Client: The target is a UVR domain-containing protein from unclassified Acidobacteriota, possibly just one domain of it: MPTAARIDVLLSILNATDVGTLDSVADKLRQVQEELRDLDRPELAERAGEAVAALRRGDLLEFKRARAFLQSKIGHLR

The starting design is a 90-residue minibinder: SKKEELLKLGIKIAKSARGLMPPESVEESIDVLEEDLKEVEEHPEEPLSEKIREDINDGYILALIAAERDPEKFEGLAEEYRELMREVLS

The two are predicted to dock like this:
Amino acid sequence: MPTAARIDVLLSILNATDVGTLDSVADKLRQVQEELRDLDRPELAERAGEAVAALRRGDLLEFKRARAFLQSKIGHLR
Amino acid sequence: SKKEELLKLGIKIAKSARGLMPPESVEESIDVLEEDLKEVEEHPEEPLSEKIREDINDGYILALIAAERDPEKFEGLAEEYRELMREVLS
């Protein structure tokens, strides 16, 4: 898959609004994390991992901050 | 309107979830959704902004966290929120 298409998929996952369960949200963020590692962006992958951890401890505020950071940084990869 | 019904439900869920997650997260969610409700009430014919759409999604994530921690109280509310969200954001 071309790099630009991979970036669009990541943004689509981050922008998703109908996920069904908390486990599904966490799984989608882990998918983002692994893709960012594969794109050689380990610092962004680490931030995605922090978003998962925040979600698991119920820290919605930290989750929102991490998601916003990722949306911004991933959007600039296009 | 369905938009108002959804935001009111999100506020209700967040207020009911006090004690289940960090209080900063709950109170921020209440404040944000109350601000969004006022905007929607004042401009009922306008499409939802991207900010409000994201805030609605965040309200659902809060409902999911609540449902994980107290399923008896929140599972039904989370499903009701999801149904309204699907209508409002479609």
């Amino acid at each position: 898959m071309p790099t630009a298409a991979r970036i669009d998929v990541l943004l689509s996952i981050l922008n998703a609004t109908d996920v069904g369960t908390l486990d599904s949200v966490a799984d989608k963020l882990r998918q983002v994390q692994e893709e960012l590692r594969d794109l050689d962006r380990p610092e962004l992958a680490e931030r995605a991992g922090e978003a998962v951890a925040a979600l698991r401890r119920g820290d919605l505020l930290e989750f929102k901050r991490a998601r916003a950071f990722l949306q911004s940084k991933i959007g600039h990869l296009r | 309107s369905k938009k108002e019904e959804l935001l009111k439900l999100g506020i209700k869920i967040a207020k009911s979830a006090r004690g289940l997650m960090p209080p900063e997260s709950v109170e921020e969610s209440i404040d944000v959704l109350e601000e969004d409700l006022k905007e929607v009430e004042e401009h009922p014919e306008e499409p939802l902004s991207e900010k409000i759409r994201e805030d609605i999604n965040d309200g659902y994530i809060l409902a999911l966290i609540a449902a994980e921690r107290d399923p008896e109280k929140f599972e039904g509310l989370a499903e009701e929120y999801r149904e309204l969200m699907r209508e409002v954001l479609s």

Where do they meet?

Consultant: The binder's helix 3 lies across a hydrophobic patch formed by target Val19, Leu22, Leu60 and Phe63, with helix 2 alongside. Around the patch, the target offers exposed backbone and the basic residues Arg56, Lys64 and Arg67. All structures and binding effects here are computed, not measured.

Client: Step 1 combines S25R, D58E, E68L and R69D. Binder Ser25 and Arg69 hydrogen-bond to target backbone, while Asp58 and Glu68 form salt bridges. Is that favourable or unfavourable?

Consultant: Very unfavourable, by prediction. No reliable bound pose emerges, and with four polar contacts disturbed together, no single swap can be blamed.

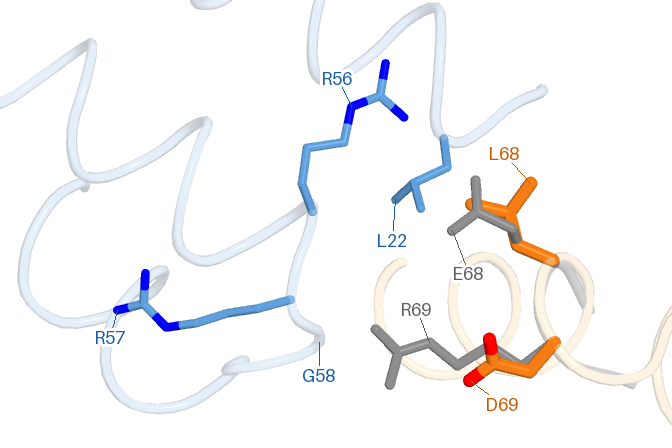
E68L and R69D laid onto the earlier pose near target Leu22, Arg56 and Arg57, with old side chains gray, new ones orange and target residues blue. In every panel, a dashed line is a polar contact in that particular model; the text follows the consensus of the predictions, so the two can differ.

Client: Step 2 is S25I alone. Ser25, in helix 2, touches target Leu60 and hydrogen-bonds to the backbone there and at Leu61. Does it help or harm?

Consultant: It harms predicted binding badly, leaving the binder's placement uncertain. Isoleucine has no hydroxyl for those bonds and is probably too bulky so near the target's backbone.

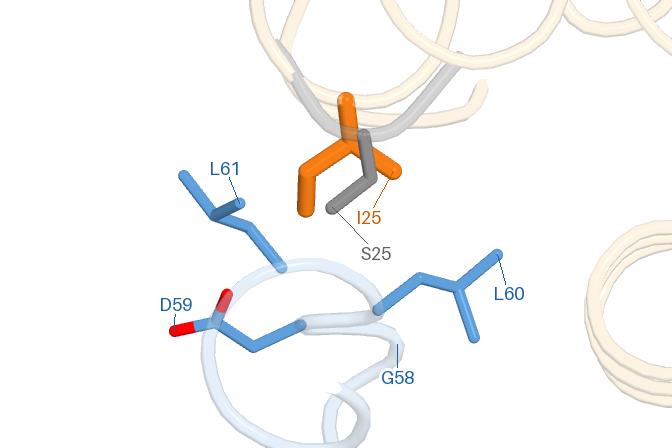
S25I beside target Asp59, Leu60 and Leu61.

Client: Step 3 is L64V in helix 3, where leucine rests against target Thr21 and Leu22. How would the interaction change?

Consultant: It is expected to weaken. Valine touches only target Leu22, and binder Ser25 loses one backbone bond. The shorter side chain apparently cannot reach the target's loop.

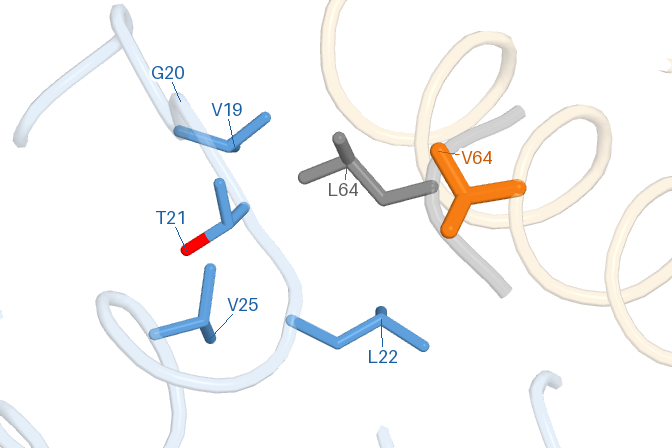
L64V near target Thr21 and Leu22.

Client: Step 4 brings N57M, D58Q, M85T and R86H. Binder Asn57 touches target Thr17, and binder Asp58 pairs with target Lys64 and Arg67. In helix 4, Met85 grazes target Thr17 and Asp18, and Arg86 pairs with the latter. Positive, negative or null?

Consultant: Strongly negative for computed affinity. All four new residues touch the target, but the salt bridges from positions 58 and 86 vanish, which may explain the drop.

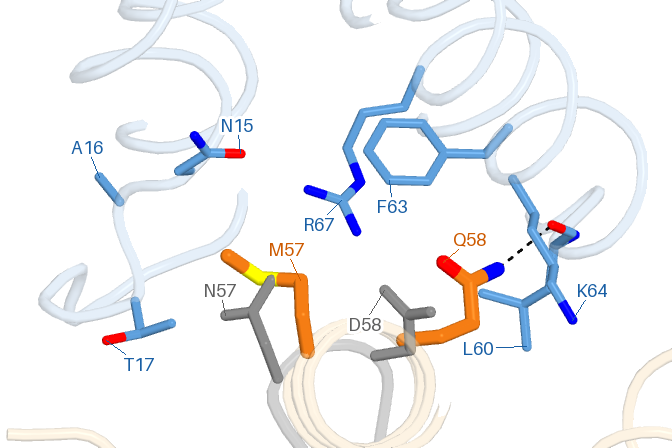
N57M and D58Q near target Thr17, Lys64 and Arg67.

Client: Step 5 is I61H. Ile61, midway along helix 3, sits on target Leu60 and Phe63. Is it worth keeping?

Consultant: No, predicted binding declines sharply, and no dependable complex forms in the model. A polar ring probably suits this hydrophobic centre poorly.

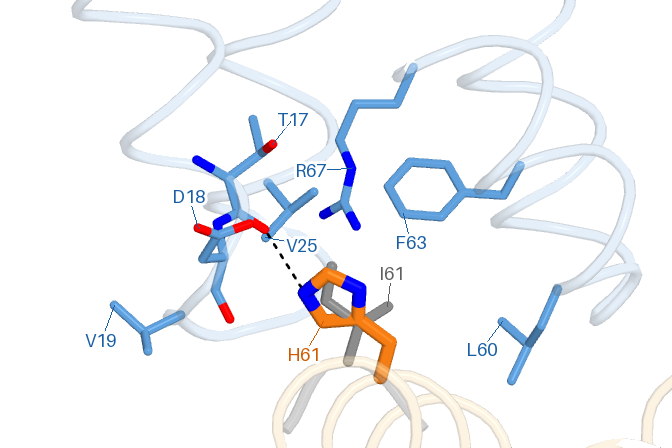
I61H among target Val19, Leu60 and Phe63.

Client: Step 6 combines E54D, N57D, D58F and R86E. The old residues meet target Arg67, Thr17, the Lys64 and Arg67 pair, and Asp18, respectively. Which way does affinity move?

Consultant: Downward, in the prediction. Binder Phe58 lies against target Phe63, Lys64 and Arg67 but cannot form salt bridges, and binder Glu86 has no lasting contact. Binder Asp54 keeps its bridge, and Asp57 adds target Val19. The added packing seemingly fails to repay the lost charge pairs.

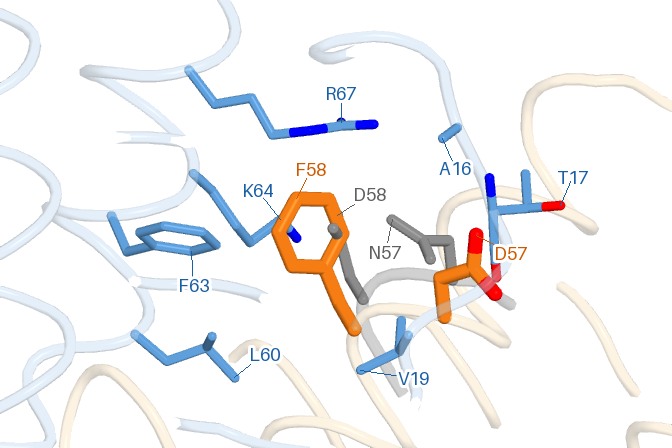
D58F and N57D near target Thr17, Phe63, Lys64 and Arg67.

Client: Step 7 is I61M, again replacing the isoleucine on target Leu60 and Phe63. Favourable or unfavourable?

Consultant: Highly unfavourable, as modelled, with no trustworthy pose. Methionine is hydrophobic too, so this spot likely needs isoleucine's compact, branched shape as well.

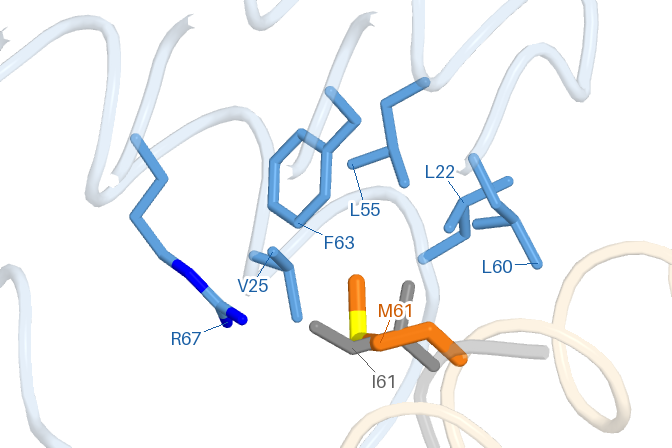
I61M among target Leu22, Leu60 and Phe63.

Client: Step 8 is I65L in helix 3, where isoleucine contacts target Leu22 and Gly58. Does it help or harm?

Consultant: It helps predicted binding, and this becomes the current lead. Leucine keeps the same partners. Elsewhere, binder Glu54 gains a hydrogen bond to target Gln71, while binder Tyr60 loses one to target Gly20 and some loop contacts go. Leucine may simply fit better, but the contacts don't settle why.

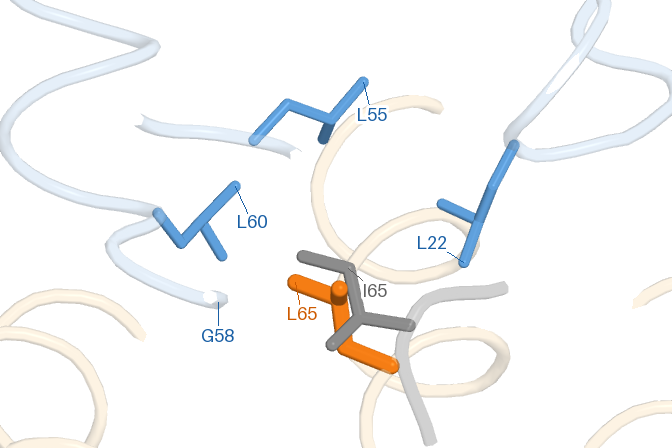
I65L beside target Leu22 and Gly58.

Client: Step 9 adds E28D and E68R to that lead. Binder Glu28 touches target Leu61 and pairs with target Lys64, while binder Glu68 rests on target Leu22. How would the interaction change?

Consultant: It is predicted to strengthen, and both swaps carry forward. Binder Asp28 keeps the same contacts. Binder Arg68 still touches target Leu22 and now hydrogen-bonds to the backbone of target Leu55 and Arg56. Arginine can donate bonds to carbonyls, which glutamate cannot. That is a plausible cause, though neither swap is tested alone.

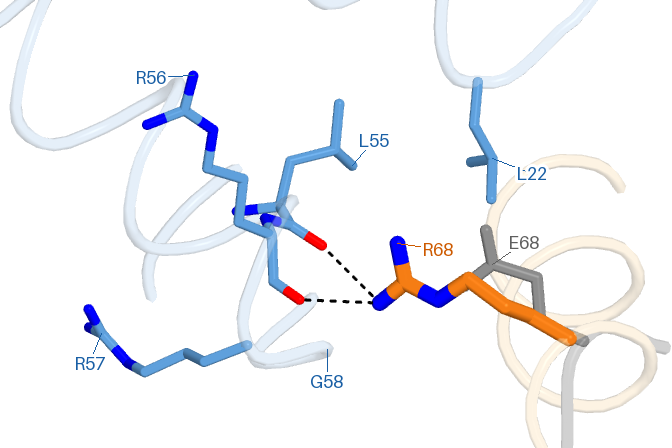
E68R near target Leu22, Leu55 and Arg56.

Client: Step 10 is E54L. Glu54, early in helix 3, forms a salt bridge with target Arg67 and a hydrogen bond with target Gln71. Positive, negative or null?

Consultant: Essentially null for computed affinity, so the lead stands. Leucine loses both polar links yet still leans on target Arg67, suggesting that charge is dispensable here.

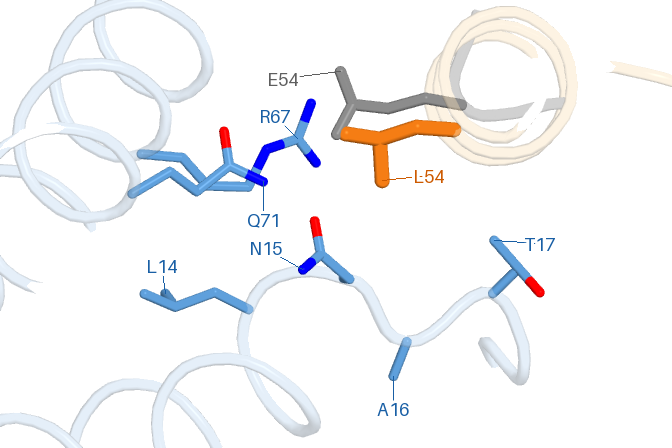
E54L near target Arg67 and Gln71.

Client: Step 11 combines K3R, N57A, L64Q and R86K. Binder Lys3 and Arg86 have no stable target contact in this lead. Binder Asn57 bonds to target Thr17's backbone and touches target Val19, and binder Leu64 lies on target Thr21 and Leu22. Worth keeping?

Consultant: Yes, predicted binding improves, and all four join the current lead. Binder Gln64 preserves leucine's packing and adds hydrogen bonds to the backbone of target Gly20 and Leu22. Binder Ala57 keeps its packing without the bond, and positions 3 and 86 stay uninvolved. Glutamine's reach and amide offer the likeliest explanation, but its share isn't isolated.

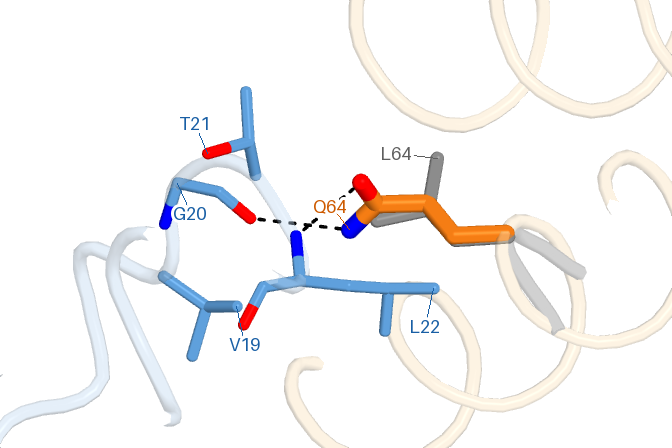
L64Q beside target Gly20, Thr21 and Leu22.

Client: Step 12 brings E24P, D58A, R68T and R69A. Binder Glu24 skims target Leu61, binder Asp58 pairs with target Arg67, and both binder arginines bond to target backbone. Which way does affinity move?

Consultant: Steeply downward, by prediction, with no convincing pose. The shorter side chains presumably give up those polar links, and proline may also disturb helix 2.

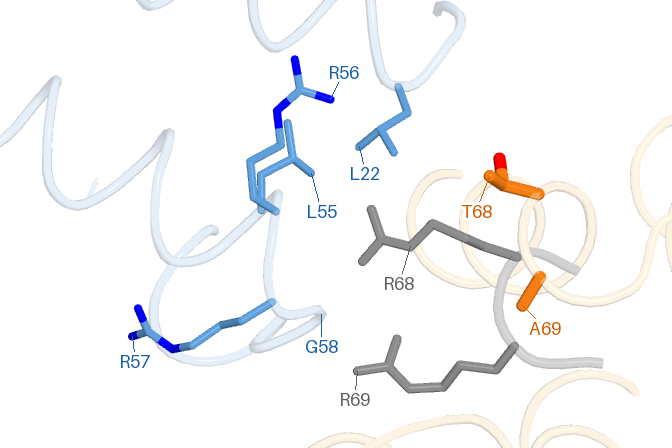
R68T and R69A near target Leu55, Arg56 and Arg57.

Client: Step 13 is S16A, K51A, E54Q and L65I. The first two positions lack lasting target contacts. Binder Glu54 engages target Arg67 and Gln71, and binder Leu65 touches target Leu22 and Gly58. Favourable or unfavourable?

Consultant: Neither; it looks neutral in the model, and the lead is unchanged. Binder Gln54 retains only its packing on target Arg67, and binder Ile65 keeps leucine's partners. Undoing step 8 costs nothing evident here, so leucine's advantage may depend on context.

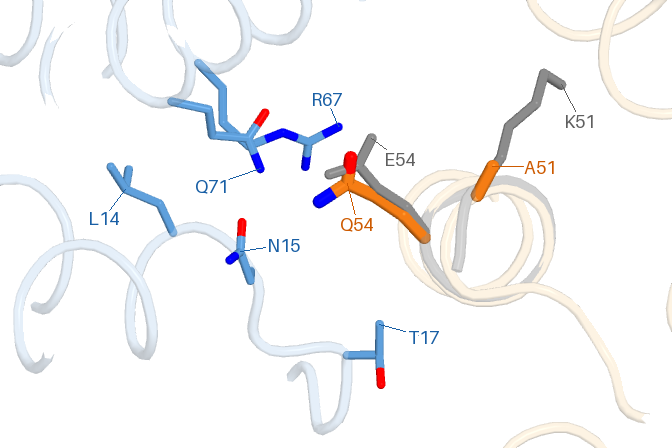
E54Q and K51A near target Thr17, Arg67 and Gln71.

Client: Step 14 pairs Q64S with L65E. Binder Gln64 bonds to the backbone of target Gly20 and Leu22, and binder Leu65 covers target Leu22 and Gly58. Help or harm?

Consultant: It greatly harms expected binding, and the docking becomes uncertain. Serine is probably too short for those bonds, while glutamate would put charge against a hydrophobic surface.

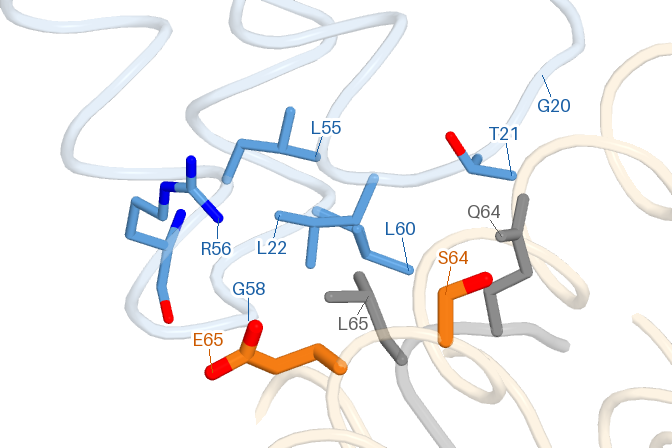
L65E and Q64S near target Gly20, Leu22 and Gly58.

Client: Step 15 is R69N. Arg69, late in helix 3, hydrogen-bonds to the backbone of target Arg57. How would the interaction change?

Consultant: It likely wouldn't, according to the prediction, so the lead keeps arginine. Asparagine makes no persistent contact, implying that this peripheral bond contributes little.

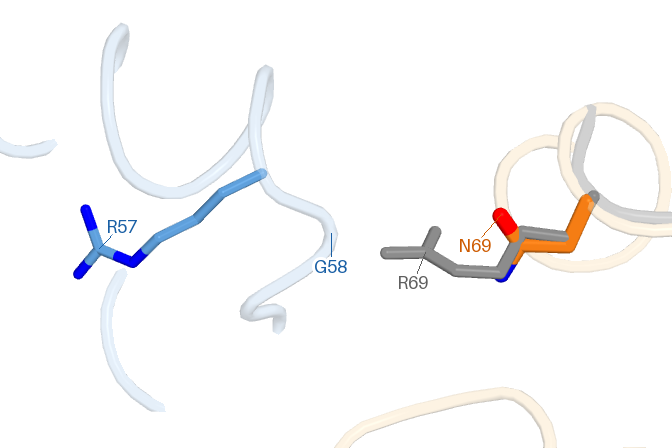
R69N near target Arg57 and Gly58.

Client: Step 16 is S25W, replacing the serine bonded to target Leu61's backbone. Positive, negative or null?

Consultant: Strongly negative for predicted affinity. The binder cannot be placed reliably, probably because tryptophan overfills a space suited to serine.

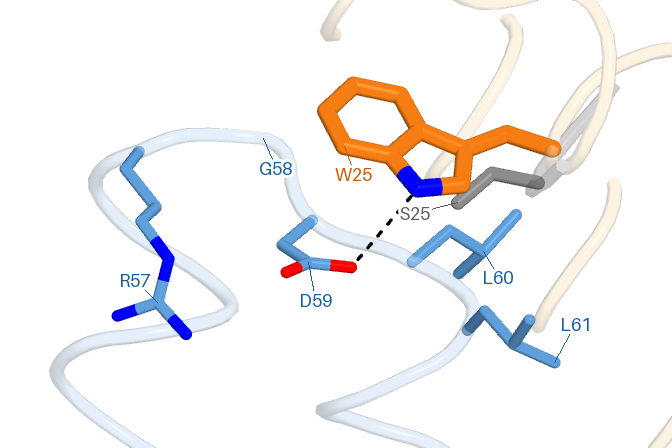
S25W beside target Asp59, Leu60 and Leu61.

Client: Step 17 changes that serine with S25E and adds E79R, at a helix 4 position with no regular target partner. Worth keeping?

Consultant: No, modelled binding falls a long way. Binder Glu25 packs against the target and bonds to its Leu60 backbone, but sits close to target Asp59. Binder Arg79 stays out of contact, so repulsion between the two acids is a reasonable suspect.

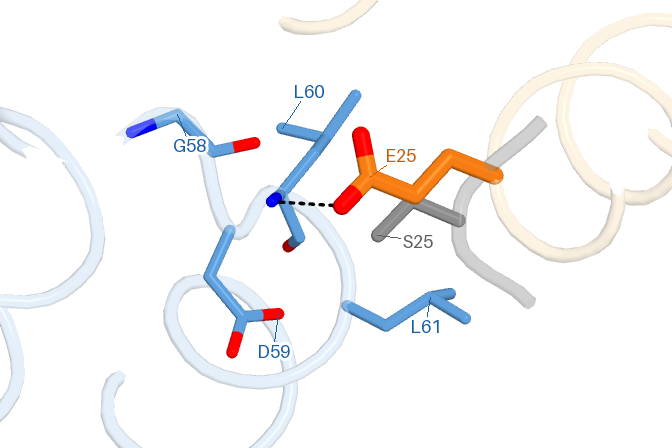
S25E beside target Asp59, Leu60 and Leu61.

Client: Step 18 combines S25L and E54D. The serine bonds to target Leu61, and the glutamate to target Arg67 and Gln71. Which way does affinity move?

Consultant: Far downward, as computed, without a credible pose. Given the other results at binder position 25, crowding by leucine is the likelier cause, though E54D may contribute.

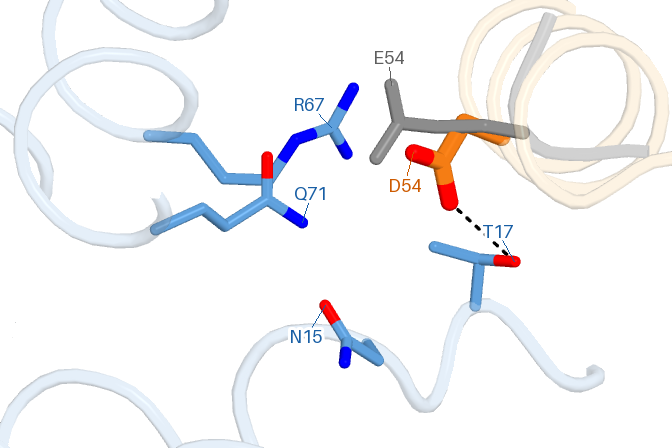
E54D near target Arg67 and Gln71.

Client: Step 19 brings R53T, D58W, Q64H and R69Y. Binder Arg53 brushes target Thr17, binder Asp58 meets target Lys64 and Arg67, and binder Gln64 and Arg69 bond to target backbone. Favourable or unfavourable?

Consultant: Very unfavourable in the prediction, with no well-defined complex. Three rings replace polar contact residues, so crowding and lost bonds may both matter.

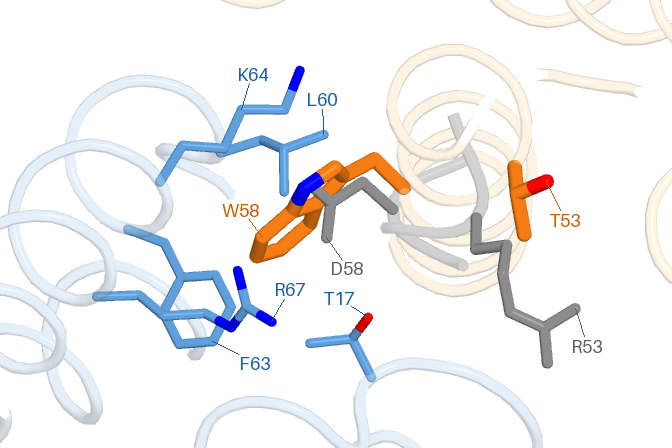
D58W and R53T near target Thr17, Lys64 and Arg67.

Client: Which design comes out best overall?

Consultant: The lead from step 11, predicted to bind far better than the start. It carries K3R, E28D, N57A, L64Q, I65L, E68R and R86K: SKREELLKLGIKIAKSARGLMPPESVEDSIDVLEEDLKEVEEHPEEPLSEKIREDIADGYILAQLAARRDPEKFEGLAEEYRELMKEVLS

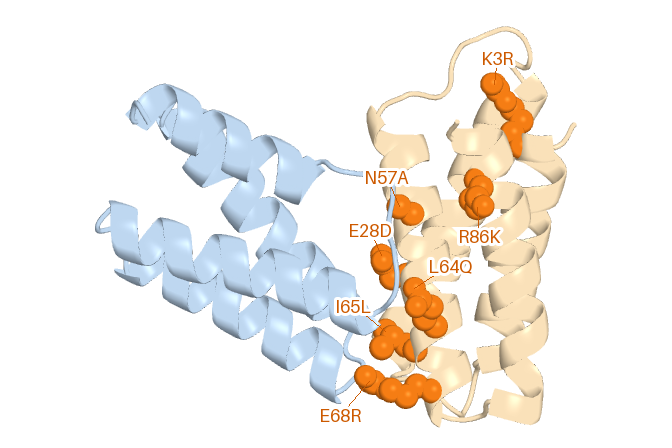
The whole final complex, with the target pale blue, the binder pale orange and side chains that differ from the start as orange spheres.

Client: So what does this target want from a binder?

Consultant: The predictions favour a closely fitted hydrophobic centre on helix 3. Binder Ile61 covers target Val19, Leu60 and Phe63, binder Leu62 meets target Leu60, and binder Leu65 meets target Leu22 and Gly58. Isoleucine can serve at 65 in some contexts.

Around that centre, they favour hydrogen bonds to the target's backbone, from a small Ser25 and the longer Gln64 and Arg68 on the binder, though the latter two are supported only by combined swaps. Acids at binder positions 28 and 58 complement target Lys64 and Arg67. Binder positions 54 and 69 are more tolerant.

They argue against bulk or charge at binder position 25 and against histidine or even methionine at 61. Shortening position 64 also fares poorly, as do the combinations that put charge at 65 or replace Asp58.